Fitting a nanobody to a bacterial peptidase domain

A protein surface of strands and loops poses a mixed chemical problem. Its nonpolar side chains reward burial, while its charges and exposed backbone groups give up water only reluctantly unless offered a partner. The target here was such a surface, on a peptidase S24/S26A/S26B/S26C domain-containing protein from Bacteroides cellulosilyticus, and the binder was a nanobody. All structures and outcomes below were computed, and none came from an assay.

Target sequence: MAGAFSGDQVVLDYECERFVVPTFKGAEFLISVKGSSMYPKYNSGDIVACKRIPLQDIYFQWNKVYVLDTDQGALIKRVKPGSDKNHILIVSDNTNYDPFELPLSRIYNVALVIGVIRLE

Starting nanobody: EVQLQASGGGLVQAGGSLRLSCAASRSLSSFRILGWYRQAPGKQRELVASILSDGSTNYPDSVKGRFAISRDNAENTVYLQMNSLKPEDTAVYYCNTRTFFLQEFWGQGTQVTVSS

In silico complex, binder last:
């Protein structure tokens, strides 16, 4: 193990490296934000802490930010109810990006964003 | 699942060049890390090049300056340009990816043989 755990710190995987970060309850891994689609909520270069959500038991918390592993790439977006139970609405917080629907069948993995680490 | 198809290996004289290709069955934007590994007979598999989603690259000293990894997002393809090849570069070369969800996928190998 790359380090020791304490009550206020954990070691999480990020790319090919391991990071010691403040404890985010339930966090399992870190992903960097790329692009501007979630501005002003997230800036490019921010690091988000993620908790995996099993697909077979998925209950989206509407209007929360998720990381979605899809056939067209990984997305960091706000999720709202879709047109039916098999779709979700993908919303960028940057209003220059239009929302779109995504069928659940095109999603391989889901994680809830539960924290952010931002360097100034 | 992710399918990775490596190609471009072959026989080449020392000092020569080869370009390996790895076609992925998903958009390269699904992957955090794309890389090439090699394994010579009787040796452990070793990394020879990696490229992260931000474009940063990594090479071990044994190939630095001679090998270059690149990607073409439109073609969903990762390349390894190998120059100034040496007999010790002879190995089976494998492409590898890791998703943002830490899933790892391996391609089938392609043989590179460098004759003196």
């Amino acid at each position: 193990m790359a380090g020791a755990f304490s009550g206020d710190q954990v070691v999480l995987d990020y790319e090919c490296e391991r990071f010691v970060v403040p404890t985010f309850k339930g966090a399992e891994f870190l992903i960097s934000v790329k692009g501007s689609s979630m501005y002003p909520k997230y800036n490019s270069g921010d690091i988000v802490a993620c908790k995996r959500i099993p697909l077979q038991d998925i209950y989206f918390q509407w209007n929360k930010v998720y990381v979605l592993d899809t056939d067209q790439g990984a997305l960091i977006k706000r999720v709202k109810p879709g047109s039916d139970k098999n779709h979700i609405l993908i919303v960028s917080d940057n209003t220059n990006y239009d929302p779109f629907e995504l069928p659940l069948s095109r999603i391989y993995n889901v994680a809830l964003v539960i924290g952010v680490i931002r360097l100034e | 699942e992710v399918q990775l198809q490596a190609s471009g290996g072959g026989l080449v004289q020392a000092g020569g060049s080869l370009r390996l290709s790895c076609a992925a069955s998903r958009s390269l934007s699904s992957f955090r890390i794309l890389g090439w590994y090699r394994q010579a007979p009787g040796k452990q598999r070793e990394l020879v090049a990696s490229i992260l989603s931000d474009g940063s690259t990594n090479y071990p000293d044994s190939v630095k300056g001679r090998f270059a990894i690149s990607r073409d997002n439109a073609e969903n393809t990762v390349y390894l340009q190998m120059n100034s090849l040496k007999p010790e570069d002879t190995a089976v070369y494998y492409c590898n990816t890791r998703t943002f969800f830490l899933q790892e996928f391996w391609g089938q190998g392609t043989q590179v043989t460098v004759s003196s």

Residues are numbered sequentially along each chain, without an antibody numbering scheme. Every mutation was made in the binder, on the best design so far. The starting nanobody had no reliable predicted pose.

1. The first candidate combined Arg26Thr/Ser29Trp in CDR1 with Phe101Asn in CDR3, none of them positions with a known contact. It scored below the starting design and was discarded. It too lacked a dependable pose, so contacts could not explain the decline.

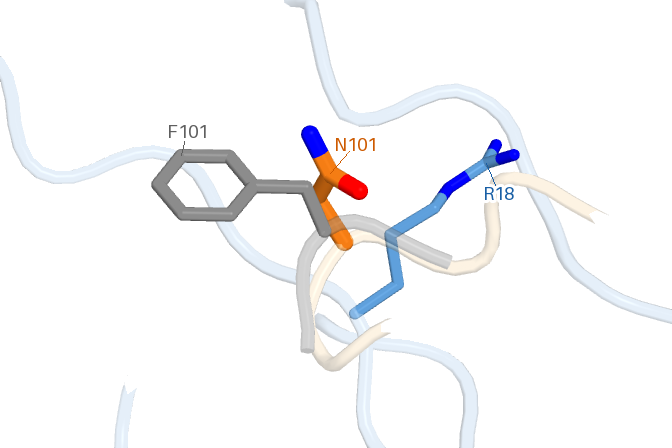
Phe101Asn near target Arg18, with the old binder laid onto the new pose; in close-ups, old side chains are gray, new ones orange and target residues blue. Only one of the repeated predictions is pictured each time, with dashes for its possible hydrogen bonds; the text goes by what most predictions agree on, which may be fewer bonds.

2. Phe101Trp enlarged a CDR3 ring that had no established partner. The predicted effect was positive, and this became the best design so far. A defined pose emerged, with Trp101 against target Phe29, Arg52, Val67, Asp69, Asn109, Val110 and Ala111, and hydrogen-bonded to the Val110 backbone. The indole probably suited this partly nonpolar patch by offering both a broad face and an NH donor, which phenylalanine lacks.

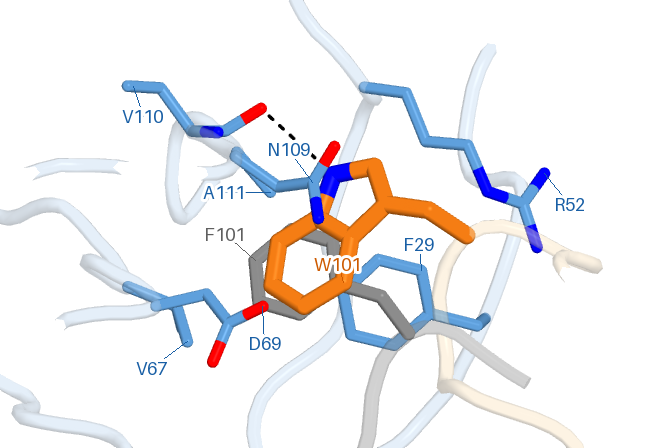
Phe101Trp among target Phe29, Arg52, Val67, Asp69 and Asn109 to Ala111.

3. Ser30Arg/Asp54Gln/Gln103Glu changed all three CDRs. Ser30 had hydrogen-bonded to target Asp69 and Gln103 to target Asn109, while Asp54 had no stable partner. The candidate was predicted to bind much worse. No reliable pose remained, and the loss could not be assigned to any one mutation.

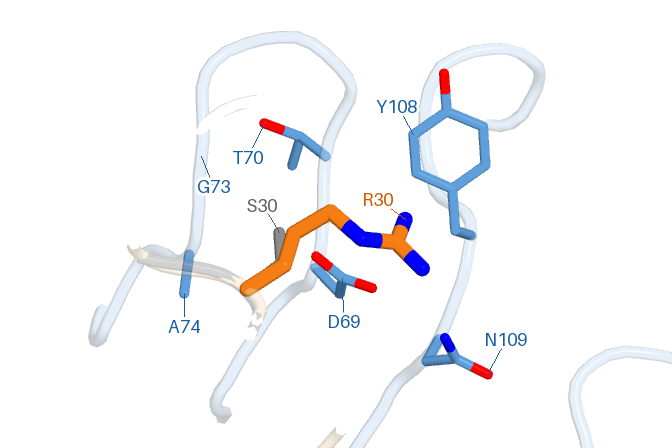
Ser30Arg overlaid on the earlier pose, near target Asp69, Gly73 and Tyr108.

4. Ser30Arg alone replaced the hydroxyl bonded to target Asp69 with a long, positive side chain. By the model, this candidate was far less likely to bind, and its placement became uncertain. Despite the complementary charge, arginine may not have fitted where this pose held serine close to the carboxylate.

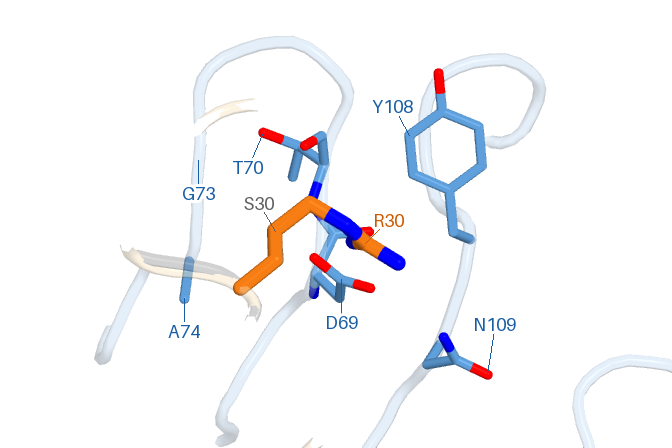
Ser30Arg superimposed on the earlier pose, beside target Asp69, Thr70 and Tyr108.

5. In Ser29Leu/Ser30Arg/Leu52Tyr, the two CDR1 serines had bonded to the target's Ala74 backbone and Asp69, respectively; Leu52 in CDR2 had made no lasting contact. The predicted effect was strongly negative, with no settled pose. Ser30Arg had done as much alone, so little could be learned about its companions.

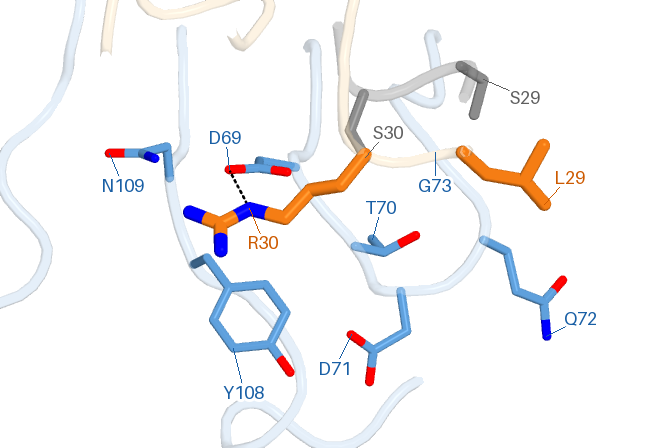
Ser30Arg and Ser29Leu near target Asp69 to Gly73.

6. Ser30Phe put an aromatic ring in place of the hydrogen bond to target Asp69. It was expected to reduce affinity sharply, and the model could no longer place the binder with confidence. Two unlike bulky residues had now behaved similarly here, suggesting that this design needed the serine's small size or its hydroxyl.

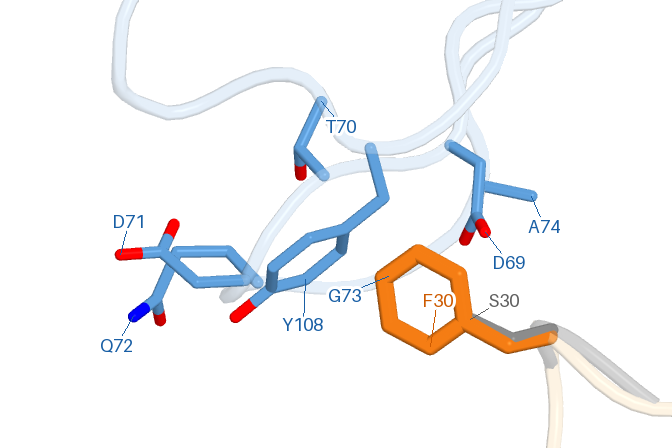
Ser30Phe laid onto the earlier pose, near target Asp69, Ala74 and Tyr108.

7. Next came Ser29Leu/Ser56Gln/Phe100Trp. Ser29 had bonded to the target's Ala74 backbone, and Ser56 in CDR2 had no steady partner. Phe100 in CDR3 had rested on target Phe29 and Ile31, its backbone bonding to target Arg52. The candidate scored far below the best design so far and had no clear pose. Removing the Ser29 hydroxyl was a plausible cause, though that mutation was not isolated.

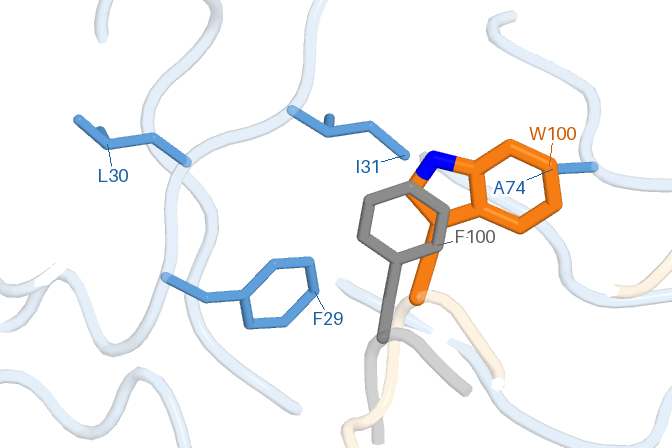
Phe100Trp beside target Phe29, Leu30, Ile31 and Ala74.

8. Leu52Tyr, by itself, introduced a phenol at a CDR2 position with no persistent target contact. The candidate was predicted to bind far worse, and no trustworthy pose was found. The contacts offered no explanation.

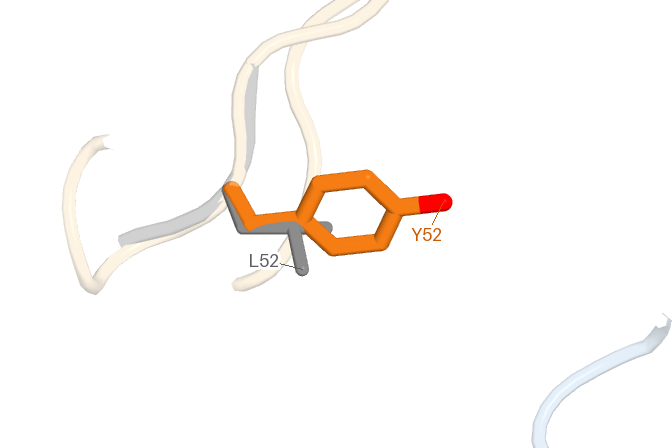
Leu52Tyr overlaid on the earlier pose, with no target residue close enough to draw.

9. Gln103Glu converted the CDR3 amide bonded to target Asn109 into a carboxylate of similar shape. The predicted effect was heavily negative, leaving the binding mode unresolved. Glutamate cannot donate a hydrogen bond as glutamine does, and its charge is costly to desolvate; either might have mattered.

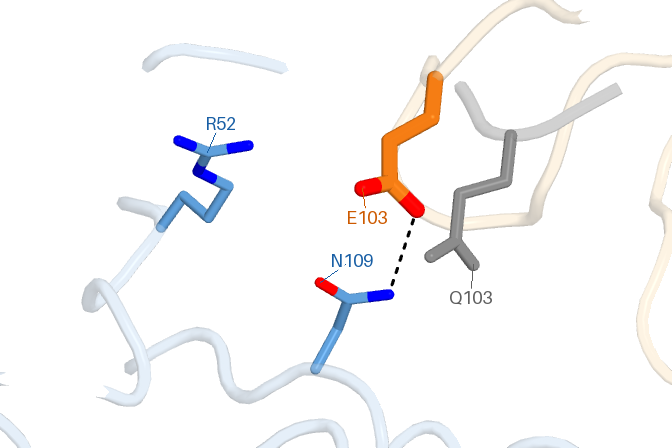
Gln103Glu near target Arg52 and Asn109.

10. Phe100Trp alone enlarged the ring lying on target Phe29 and Ile31. It scored about level with the best design so far and was not adopted. Trp100 kept that packing and the backbone bond to target Arg52, but binder Trp101 lost contact with target Phe29. The site apparently accepted either ring, so the loss in candidate 7 probably involved its other mutations.

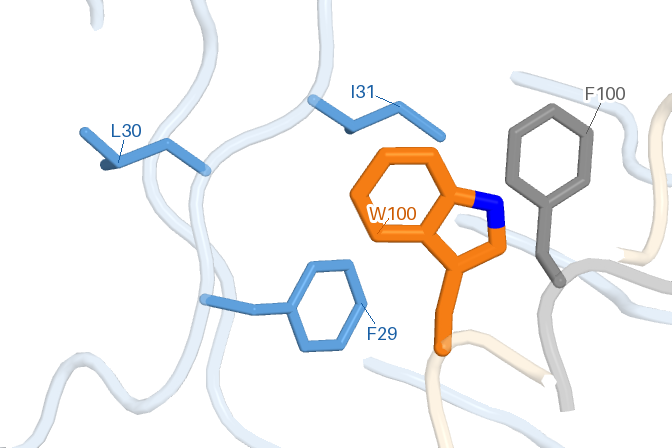
Phe100Trp with target Phe29, Leu30 and Ile31.

11. Arg26Lys exchanged one cation for another in CDR1, where arginine had formed a salt bridge with target Asp69 and lain against target Tyr108. The model judged the candidate much less likely to bind and gave it no firm pose. Charge alone seemed insufficient: the flat guanidinium group can bond in several directions and lie along a ring, which lysine imitates poorly.

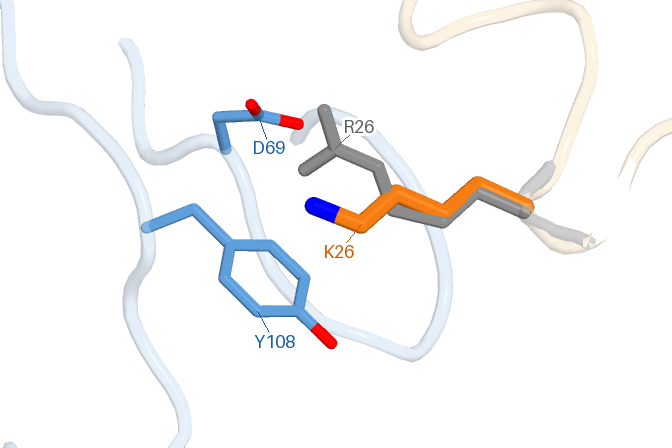
Arg26Lys superimposed on the earlier pose, with target Asp69 and Tyr108.

12. Arg32Lys/Phe100Leu/Leu102Tyr altered a CDR1 residue without a stable contact, the ring on target Phe29 and Ile31, and a CDR3 leucine touching target Arg52. Together they were expected to reduce affinity greatly. The pose became unreliable, perhaps because position 100 lost its aromatic surface, although the three effects could not be separated.

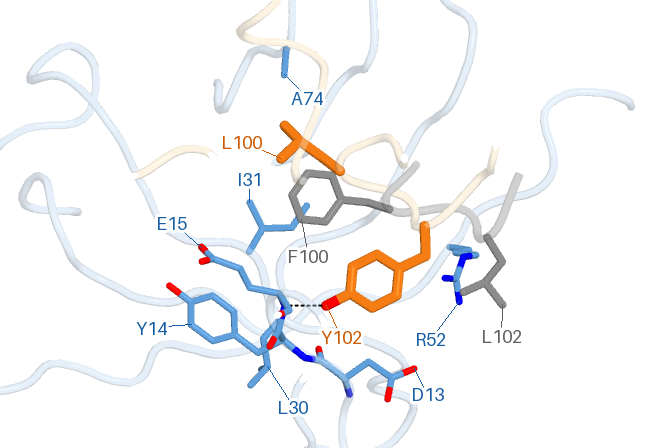
Leu102Tyr and Phe100Leu near target Tyr14, Leu30, Ile31 and Arg52.

13. Ser27Asp added a charge to a CDR1 residue that only grazed target Gln72 and Gly73. This candidate scored far below the best design so far, without a credible pose. So light a contact explained little, but the nearby target Asp69 and Asp71 may have repelled another carboxylate.

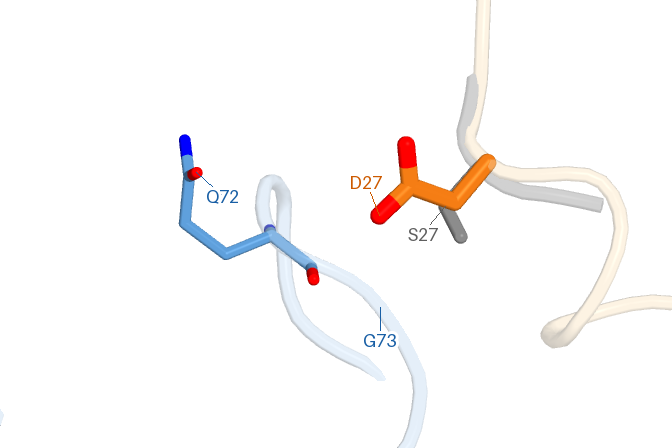
Ser27Asp laid onto the earlier pose, beside target Gln72 and Gly73.

14. Leu52Tyr/Asp54Gln/Phe100Trp changed two CDR2 residues lacking steady partners, along with the ring on target Phe29 and Ile31. The candidate was predicted to bind better, and all three mutations were carried forward. Tyr52 now lay on target Glu15 and Cys16, Gln54 touched target Glu15 and Ser32, and the backbone of binder residues 53 to 56 hydrogen-bonded to Glu15. Trp100 kept the old contacts and added a bond to the target's Leu30 backbone. Removing the charge of Asp54 plausibly let CDR2 approach Glu15. Since Leu52Tyr alone had been predicted to be harmful and Phe100Trp neutral, the gain belonged to the combination as far as could be told.

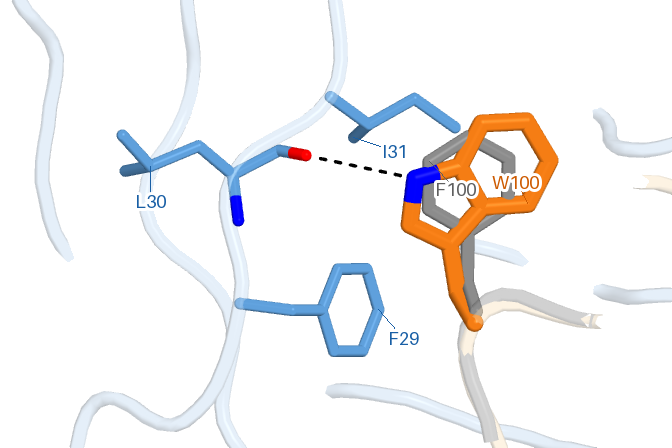
Phe100Trp next to target Phe29, Leu30 and Ile31.

15. Trp100Gly removed the side chain that covered target Phe29 and Ile31 and bonded to the target's Leu30 backbone. The predicted effect was severely negative, and the pose lost definition. Glycine presumably left the nonpolar patch bare and made CDR3 more flexible.

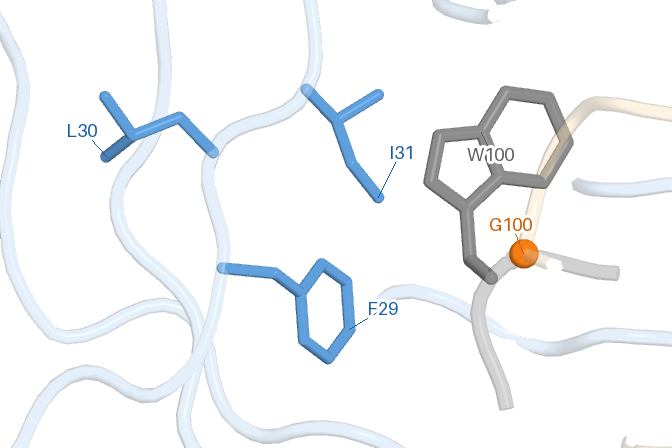
Trp100Gly with target Phe29, Leu30 and Ile31.

16. Ser53Gly trimmed a CDR2 residue that had bonded to target Glu15 through both backbone and side chain. Predicted binding was essentially unchanged, and serine was retained. Gly53 made backbone bonds to target Glu15 and Lys34, suggesting that the main chain mattered more here than the hydroxyl.

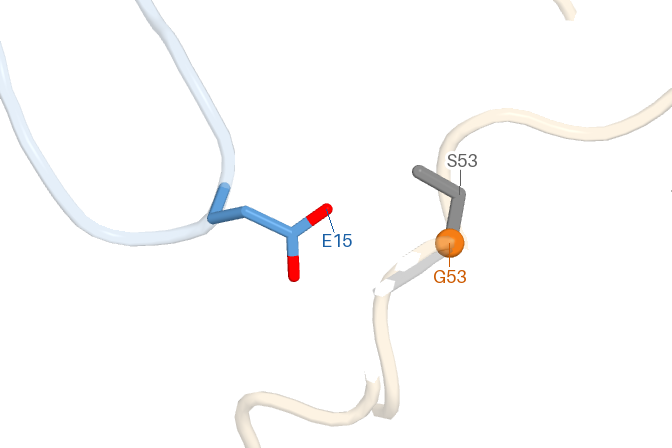
Ser53Gly beside target Glu15.

17. Ser27Thr added a methyl group where serine brushed target Asp71, Gln72 and Gly73. The expected effect on affinity was neutral, and the mutation was not kept. Threonine touched the same residues just as lightly, so this position seemed to tolerate a small, uncharged substitute.

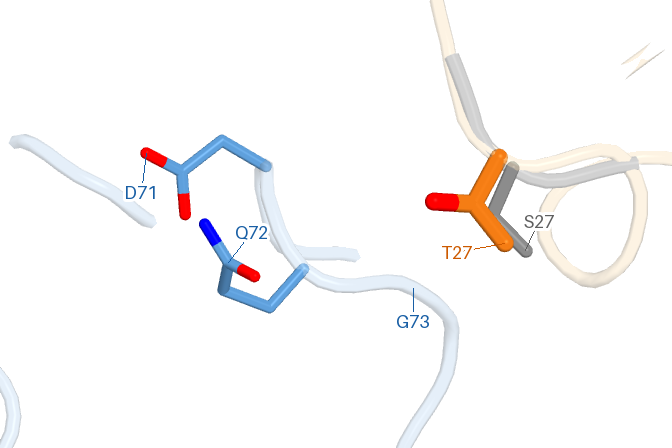
Ser27Thr near target Asp71, Gln72 and Gly73.

18. Ser30Arg was applied to a design in which Ser30 only skimmed target Asp69, Thr70, Gly73 and Ala74. It was expected to enhance affinity and was kept. Arg30 formed a salt bridge with target Asp69 and packed against that residue, Gly73 and Tyr108. Binder Arg26 left Asp69 and Tyr108 to pair with target Asp71, while Ser29 gained a bond to the target's Gln72 backbone and Gln54 one to target Ser32. The reversal from candidate 4 probably reflected the background: the serine no longer had a hydrogen bond to lose, and an engaged CDR2 may have held the binder while CDR1 rearranged.

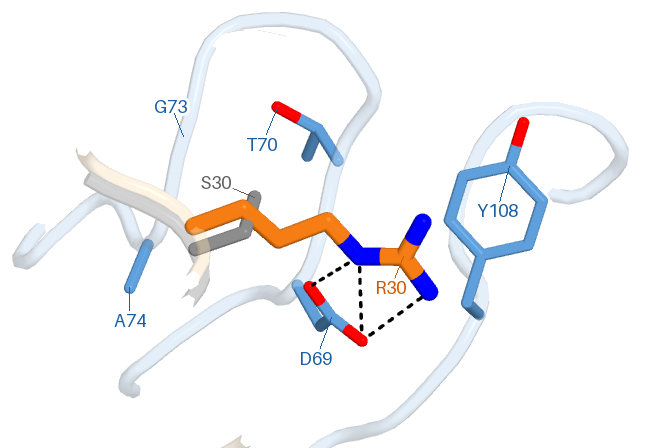
Ser30Arg among target Asp69, Thr70, Gly73, Ala74 and Tyr108.

Candidate 18 was the best design overall, carrying Ser30Arg/Leu52Tyr/Asp54Gln/Phe100Trp/Phe101Trp. It scored far above the start, although its predicted interface was only moderately confident.

Final nanobody: EVQLQASGGGLVQAGGSLRLSCAASRSLSRFRILGWYRQAPGKQRELVASIYSQGSTNYPDSVKGRFAISRDNAENTVYLQMNSLKPEDTAVYYCNTRTWWLQEFWGQGTQVTVSS

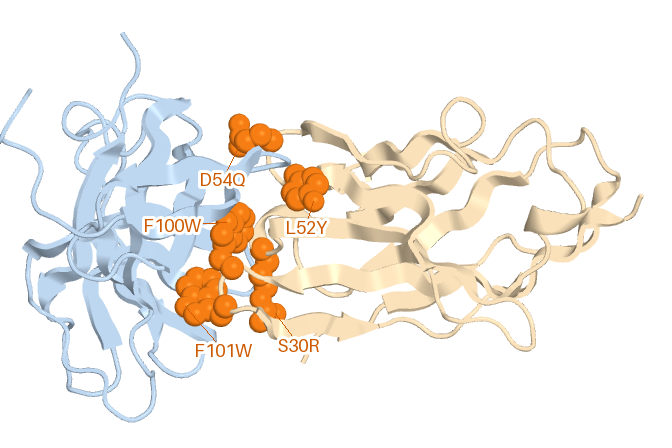
The final complex, with the target pale blue, the binder pale orange and side chains that differ from the start as orange spheres.

The predictions favored an aromatic center in CDR3. Binder position 101 called for tryptophan, covering the target patch around Phe29, Val67 and Ala111 and bonding to the Val110 backbone. Position 100 accepted phenylalanine or tryptophan over target Phe29 and Ile31, and position 103 preferred a neutral amide facing target Asn109.

On the flanks, they favored partners for the target's acids. In CDR1, arginines at 26 and 30 paired with target Asp71 and Asp69, with small hydroxyl residues at 27 and 29 along the neighboring target backbone. In CDR2, Tyr52 and an uncharged Gln54 accompanied a run of backbone bonds to target Glu15.

The model disfavored carboxylates at binder positions 27 and 103, lysine at 26 and glycine at 100. It also disfavored bulk at 30 and tyrosine at 52 while CDR2 was not yet engaged, so a mutation rejected in one background could deserve another test once the interface had changed.